# Design review: an antibody Fv against HigA

The target was a bacterial addiction module antidote protein of the HigA family.

Target sequence: MSQKLTPARVPTPGKILSRELEARGWTQKDLAEIMGRPVQTINEIIRGSKQITPETAIELSQALGTSAEFWTNLEAKYWLL

Starting Fv, numbered sequentially along each chain: VH: QVQLVQSGAEVKKPGSSVKVSCKASGGTLRGDIISWVRQAPGQGLEWMGWILPGSGKTNYAQKFQGRVIITADESSNTAYMELNSLKSEDTAVYYCAKIVRPPVYDPDLKSVGALNIWGQGTMVTVSS VL: DIVLTQTPLSLPVSLGDQASISCRSSQSLLDSDGNTYLHWYLQKPGQSPKLLIYKVSNRYSGVPDRFSGSGSGTDFTLKISRVEAEDLGVYFCSQKLSPLRNTFGAGTKLELK

This is the structural model for those sequences.
């Protein structure tokens, strides 16, 4: 039995965010306008080139109805692997 | 499945205000956009604005800016639309609506991206 | 704001006829994500609007295959291959652009001759 973990087995925080947007029928631009952030920031988070800061986690929680800890824990879990 | 139930019909005088409620059951409004759309008798649908409960962020159609106030109360799972300085042309059926959100745990299920849950409508009649 | 212009405003038909309804937008409805957010609704007397077609050509759950949507950019069409009594009512096109702003066409009343 292998316990090897790869990025494909642990969804990135950006992949989770993309799924949340698809479930709501929101574009990245919709979320950016809701959060008052540049769409480039949302795109970079989704692509994995920008980490979710605690401030962004709070904004995401308010927009999506999740806890802020959901995003910060997801970010921490991903980078440990 | 989420249902939207609105408050009852109202008759109002010109210059007064109306506040229509939209209560959700079968799911939380938090994290979902709630839109308000009206329809004058024999006329088309007119988008008024939306709210994102939780954050309180709103977006209003320019025609209603300054007269409409959309709010939400998470504890009662209810959104509200208040329209001030009523005129006879504000006589209409007022709807709340939202997009059905598929279960996030199933990544193969996707939203249609359109308003597909509508309240039953609230008739507001403005007459002298 | 985006204006949606529907033609015709009234469409008298006989049962079994083919019906065609046009929706033209003042701007392209193609979003930067590659989707076109143009939808069609049917509203029967005394009822809320019900979704028929989403994103130009996708039939919503439970919508019969006699309904089809087509178009791109600024010009869109809803077709009913054989009109049935349950199809009578007012048809609206709708658009969504960021941030989730919606507008609607004036409607097309499908009615018996």
């Amino acid at each position: 039995m292998s316990q090897k973990l790869t990025p494909a087995r642990v969804p990135t925080p950006g992949k989770i965010l993309s799924r949340e947007l698809e479930a709501r029928g929101w574009t990245q631009k919709d979320l950016a306008e809701i959060m008052g952030r540049p769409v480039q920031t949302i795109n970079e988070i989704i692509r994995g080139s920008k980490q979710i800061t605690p401030e962004t986690a709070i904004e995401l929680s308010q927009a999506l109805g999740t806890s802020a800890e959901f995003w910060t824990n997801l970010e921490a879990k991903y980078w440990l692997l | 499945q989420v249902q939207l139930v609105q408050s009852g019909a109202e008759v109002k005088k010109p210059g007064s205000s109306v506040k229509v409620s939209c209560k959700a059951s079968g799911g939380t409004l938090r994290g979902d956009i709630i839109s308000w759309v009206r329809q004058a008798p024999g006329q088309g649908l007119e988008w008024m604005g939306w709210i994102l409960p939780g954050s309180g962020k709103t977006n209003y159609a320019q025609k209603f800016q300054g007269r409409v106030i959309i709010t939400a109360d998470e504890s009662s799972n209810t959104a509200y639309m208040e329209l001030n300085s009523l005129k006879s042309e504000d006589t209409a059926v007022y709807y709340c609506a939202k997009i059905v959100r598929p279960p996030v745990y199933d990544p193969d299920l996707k939203s249609v991206g359109a308003l597909n849950i509508w309240g039953q409508g609230t008739m507001v009649t403005v007459s002298s | 704001d985006i204006v949606l212009t529907q033609t015709p405003l009234s469409l008298p038909v006989s049962l079994g006829d083919q019906a065609s309804i046009s929706c033209r937008s003042s701007q392209s409805l193609l979003d930067s994500d590659g989707n076109t957010y143009l939808h069609w609704y049917l509203q029967k007397p005394g009822q809320s609007p019900k979704l028929l077609i989403y994103k130009v050509s996708n039939r919503y759950s439970g919508v019969p295959d006699r309904f089809s949507g087509s178009g791109s950019g600024t010009d869109f069409t809803l077709k009913i291959s054989r009109v049935e009594a349950e199809d009578l009512g007012v048809y609206f096109c709708s658009q969504k652009l960021s941030p989730l702003r919606n507008t609607f066409g004036a409607g097309t009343k499908l009615e018996l001759k």

All structures and binding effects described here were predicted by computation, not measured.

## 1. VL Ser32Arg/Leu100Ser

In the starting design, the first template, VL Ser32 grazed target Lys29, while VL Leu100 lay against target Trp26 and Asp30 and hydrogen-bonded to the latter through its backbone. Predicted affinity was far lower for the mutant. VL Ser100 added a hydrogen bond to Asp30 but lost the packing, and VL Arg32 only brushed target Val39, Gln40 and Asn43. Uncovering the tryptophan may have been costly, although the two replacements were not separated.

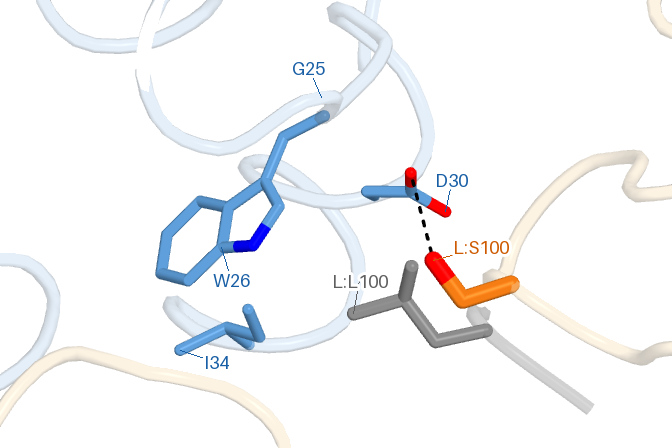
VL Leu100Ser, with the old side chain in gray, the new in orange and target Gly25, Trp26, Asp30 and Ile34 in blue. These views use one predicted model apiece and draw its polar contacts as dashes; the text follows the consensus of the predictions, so the two can differ.

## 2. VH Lys110Arg/VL Asp33Asn

VH Lys110 had marginal contact with target Glu22, as did VL Asp33 with target Thr27. Together the replacements were predicted to weaken binding. VH Arg110 formed a salt bridge with Glu22 and VL Asn33 stayed peripheral, but VH Arg101 came off target Ala23 and VL Tyr37 off Thr27. Such losses may have outweighed the added charge pairing.

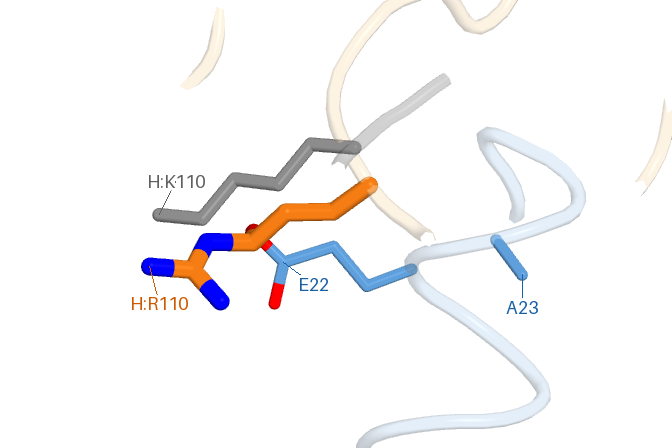
VH Lys110Arg beside target Glu22 and Ala23.

## 3. VL Leu100Glu

The CDR-L3 leucine covering target Trp26 and Asp30 was now replaced alone. Predicted affinity fell sharply. The complex could not be modelled reliably, so the new contacts were unknown. A carboxylate would probably be repelled by Asp30 and make poor cover for an aromatic ring.

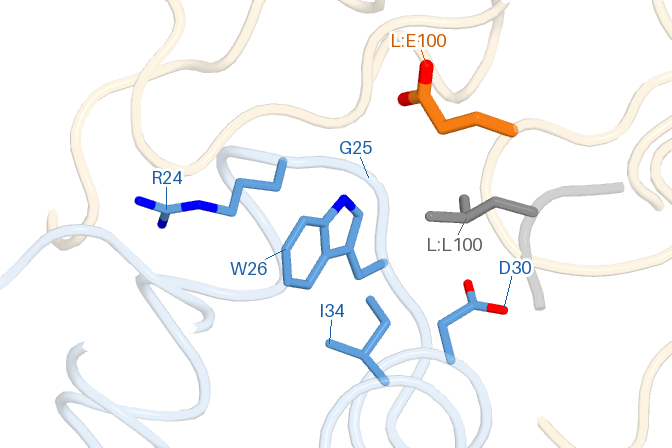
VL Leu100Glu superimposed on the template's pose, near target Trp26, Asp30 and Ile34.

## 4. VH Ile99Phe/VL Asp31Tyr

VH Ile99 just reached target Arg24, and VL Asp31 skimmed target Thr27 and Lys29. With both made aromatic, predicted affinity was lower. VL Tyr31 settled against Thr27, but VH Phe99 gained nothing and VH Pro102 lost its packing with target Ala23. Extra bulk may have displaced CDR-H3, though either replacement could have been responsible.

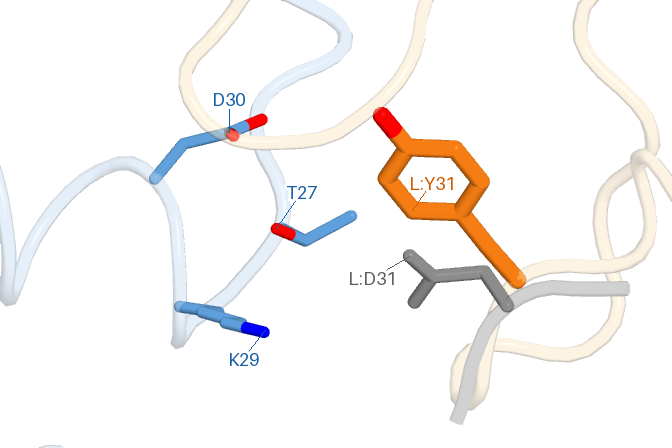
VL Asp31Tyr with target Thr27, Lys29 and Asp30.

## 5. VH Gly31Phe/Ser55Arg

The backbone of VH Gly31 hydrogen-bonded to target Arg24, and VH Ser55 rested on target Gln62. This pair of replacements was predicted to weaken binding greatly. VH Phe31 met target Leu64 and Gly65 instead, while VH Arg55 bonded to Gln62 and the backbone of target Ile34. These gains apparently could not offset losses that included the Arg24 bond and the contact between VL Leu100 and target Trp26.

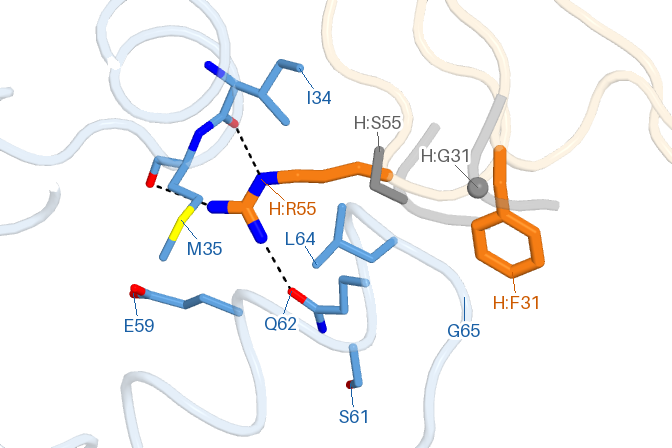
VH Gly31Phe/Ser55Arg among target Ile34, Met35, Gln62, Leu64 and Gly65.

## 6. VL Asp31Glu

VL Asp31, at the fringe of target Thr27 and Lys29, was lengthened by one methylene. Predicted affinity was higher, and the mutant became the template. VL Glu31 and VL Asp33 both packed against Thr27, and VH Val104 against target Arg19. The longer side chain probably improved reach while keeping a negative charge near Lys29, which tyrosine had not done.

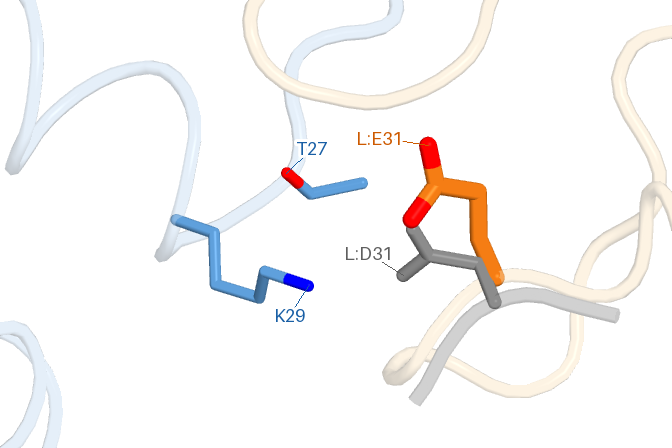
VL Asp31Glu next to target Thr27 and Lys29.

## 7. VH Gly113His/VL Ser32Asp

VH Gly113 made only faint contact with target Arg24 and Gly25, and VL Ser32 with target Lys29. The replacements were predicted to strengthen binding, and both were carried forward. VH His113 lay against Gly25 and hydrogen-bonded to its backbone, whereas VL Asp32 remained marginal and VL Glu31 lost its packing with target Thr27. Histidine plausibly filled space over the exposed glycine, and aspartate may have complemented the lysine's charge.

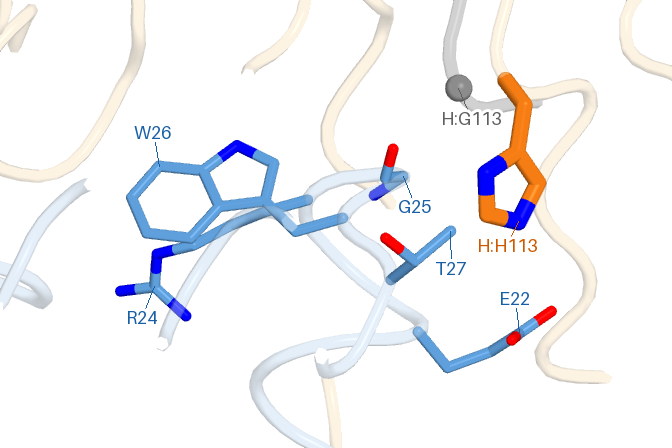
VH Gly113His with target Arg24, Gly25, Trp26 and Thr27.

## 8. VH Pro102Leu

VH Pro102 sat against target Ala23. Leucine there gave a much lower predicted affinity. It made a main-chain hydrogen bond with Ala23 and touched target Gly25, but the binding pose moved, pulling VH His113 off Gly25 and VH Leu52 off target Trp26. The rigid proline ring probably held CDR-H3 in a shape that supported those contacts.

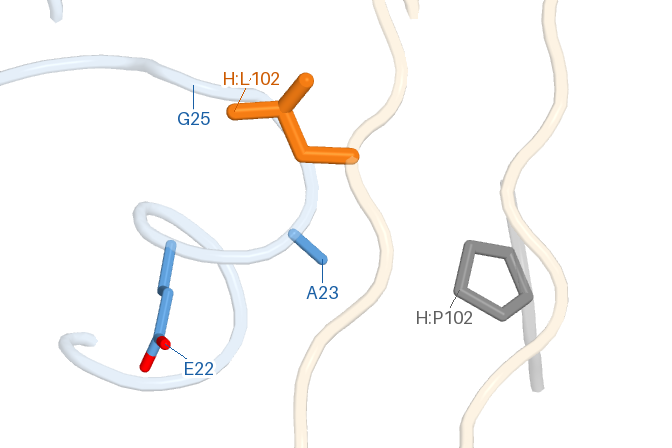
VH Pro102Leu near target Glu22, Ala23 and Gly25, with the template superimposed on the new pose.

## 9. VH Arg101Val

VH Arg101 lay against target Arg24 despite their shared positive charge. Valine was predicted to weaken binding. It contacted target Ala23 and Arg24, yet VL Tyr37 parted from target Thr27 and VL Leu100 from target Trp26. The long arginine may have helped seat the whole Fv, a benefit exceeding any repulsion.

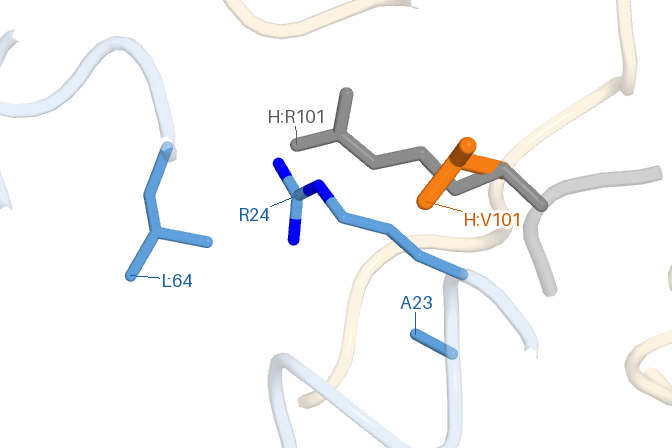
VH Arg101Val beside target Ala23, Arg24 and Leu64.

## 10. VH Leu109Ile/VL Asp32Gly

VH Leu109 covered target Arg19, Glu22 and Ala23, while VL Asp32 grazed target Lys29. Predicted affinity was essentially unchanged, and the template was kept. VH Ile109 only brushed Glu22 and VL Gly32 had no stable contact. New packing of VH Tyr105 with Arg19 and of VL Ser98 with target Asp30 may have compensated.

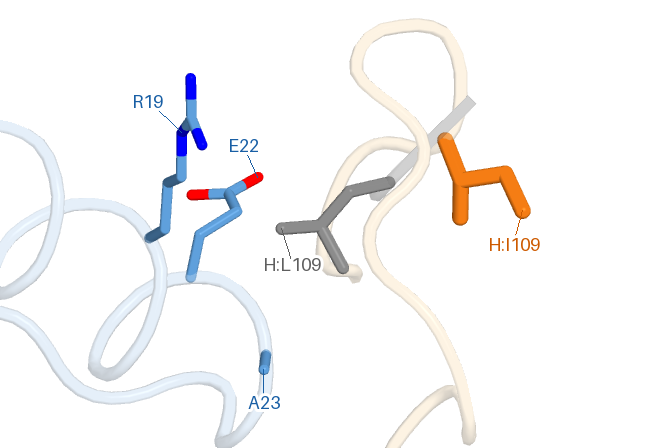
VH Leu109Ile with target Arg19, Glu22 and Ala23.

## 11. VH Tyr105Asn/Asp106Gly

VH Tyr105 lightly touched target Arg19, to which the backbone of VH Asp106 was hydrogen-bonded. The replacements made little difference to predicted binding and were not retained. Neither new residue held a lasting contact, suggesting that these links to Arg19 were dispensable.

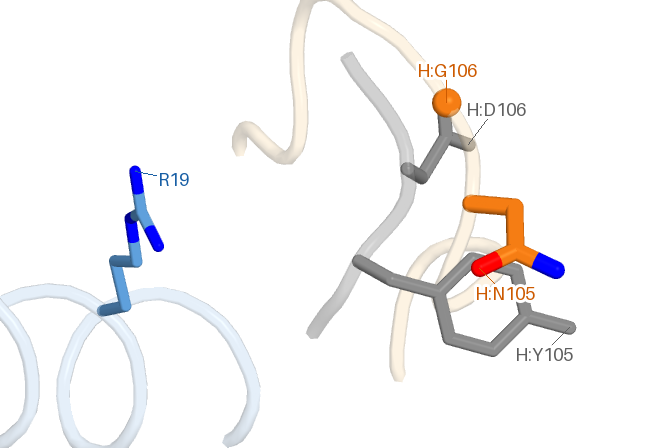
VH Tyr105Asn/Asp106Gly near target Arg19.

## 12. VH Val104Pro

VH Val104 engaged target Arg19 through packing and a backbone hydrogen bond. With proline, predicted affinity stayed about level, so the template stood. Both contacts disappeared, again implying that this edge of the site contributed little.

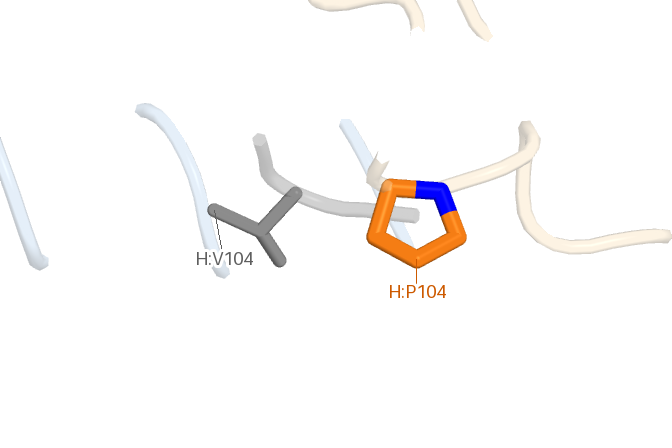
VH Val104Pro, with the template superimposed on the new pose and no target residue near enough to draw.

## 13. VH Ile99Asp

VH Ile99 was only just in contact with target Arg24 and Gly25. Aspartate was predicted to weaken binding severely. It still skimmed Arg24, and VL Tyr37 left target Thr27 while other contacts formed, which hardly explained so large a drop. Considered alongside the phenylalanine mutant, this suggested that an aliphatic side chain here supported the base of CDR-H3.

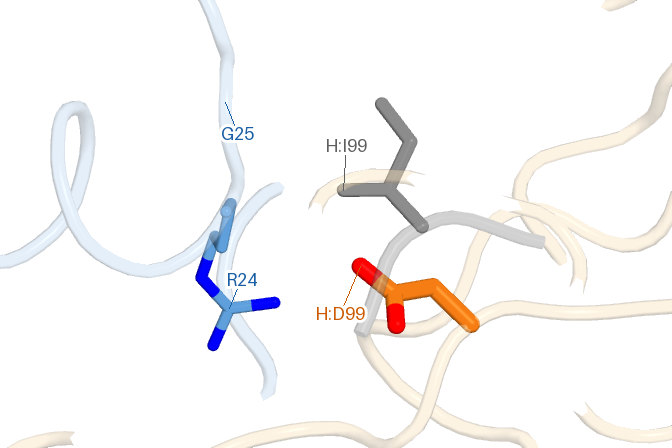
VH Ile99Asp beside target Arg24 and Gly25.

## 14. VH Ile34Val/Lys57Ile

VH Ile34 had no persistent target contact, whereas VH Lys57 lay along target Ile34 and bonded to its backbone. Predicted affinity rose, making this mutant the template. VH Val34 stayed out of contact, and VH Ile57 merely grazed target Ile34 and Gln62. However, VH Trp50 now packed against target Ile34, VH Ser55 bonded to the Gln62 backbone, and VL Ser98 met target Asp30. The benefit seemed indirect and could not be assigned to either replacement.

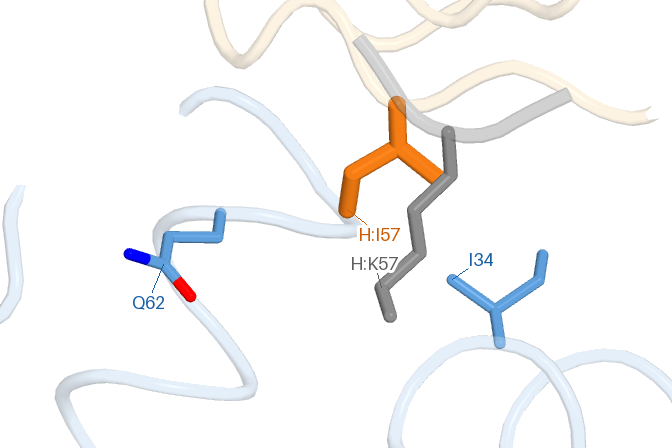
VH Lys57Ile with target Ile34 and Gln62.

## 15. VL Leu97Val

VL Leu97 made glancing contact with target Asp30. Shortening it left predicted affinity about the same, and leucine was kept. Valine had no steady partner on the target, and VH Leu109 came off target Glu22 and Ala23, so these contacts were probably minor.

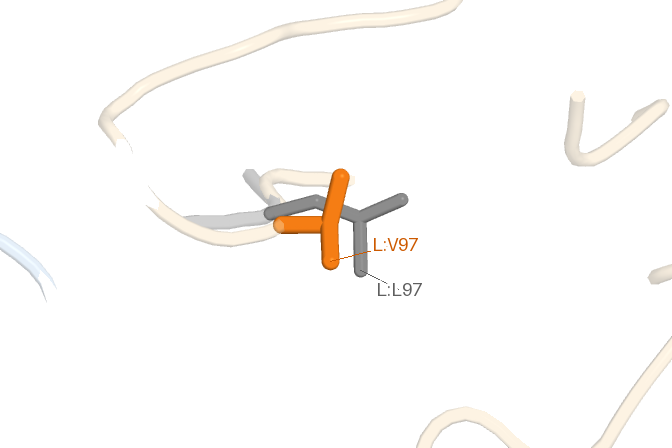
VL Leu97Val, with no target residue within drawing range.

## 16. VH Arg101Leu/VL Pro99Leu

VH Arg101 rested on target Ala23 and Arg24, and VL Pro99 on target Glu33. Predicted affinity was far lower than the template's. VL Leu99 kept the Glu33 contact and added a backbone bond to target Asp30, but VH Leu101 scarcely reached the target. VH Trp50, Ser55 and Pro102 also lost contacts. Removing the arginine probably contributed, given the valine result, although loosening CDR-L3 may have mattered too.

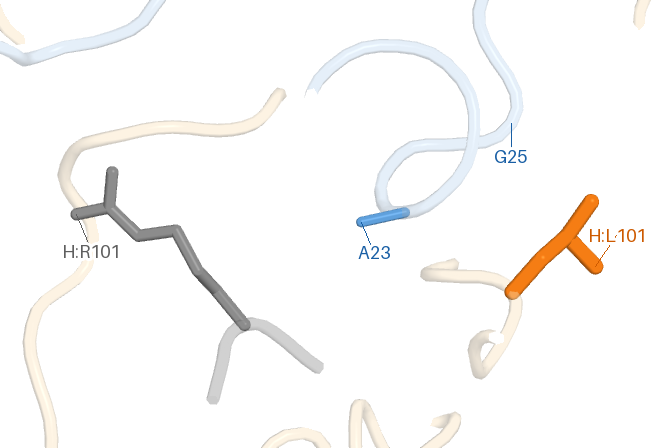
VH Arg101Leu near target Ala23 and Gly25, with the template superimposed on the new pose.

## The final design and what the target wants

The best design was mutant 14, which carried VH Ile34Val/Lys57Ile/Gly113His and VL Asp31Glu/Ser32Asp. Its predicted affinity was far higher than the starting design's, and its interface was modelled with confidence.

Final Fv: VH: QVQLVQSGAEVKKPGSSVKVSCKASGGTLRGDIVSWVRQAPGQGLEWMGWILPGSGITNYAQKFQGRVIITADESSNTAYMELNSLKSEDTAVYYCAKIVRPPVYDPDLKSVHALNIWGQGTMVTVSS VL: DIVLTQTPLSLPVSLGDQASISCRSSQSLLEDDGNTYLHWYLQKPGQSPKLLIYKVSNRYSGVPDRFSGSGSGTDFTLKISRVEAEDLGVYFCSQKLSPLRNTFGAGTKLELK

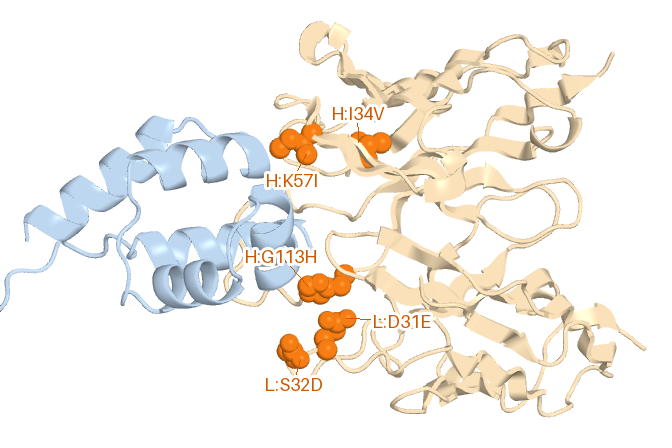
The final complex, with the target in pale blue, the Fv in pale orange and side chains that differ from the start as orange spheres.

The predictions favored nonpolar cover for target Trp26 and Ile34, supplied by VL Leu100 and VH Ile33, Trp50 and Leu52. Polar contacts surrounded this patch: VL Lys96 paired with target Asp30, the VH Gly31 backbone bonded to target Arg24, and the small VH Ser55 bonded to target Gln62. In CDR-H3, the preferred residues were an aliphatic VH Ile99, a long Arg101 and a rigid Pro102. Glutamate suited VL position 31, near target Thr27 and Lys29. VH His113, over target Gly25, and VH Ile57 were also favored, though each was tested only as part of a pair.

The predictions argued against polar or acidic residues at VL 100, an acid at VH 99, shorter nonpolar residues at VH 101, and combined bulk at VH 31 and 55. The replacements tried at VH 104 to 106, VH 109 and VL 97 made little difference. Added hydrogen bonds or salt bridges did not raise predicted affinity in mutants that also lost packing on target Trp26.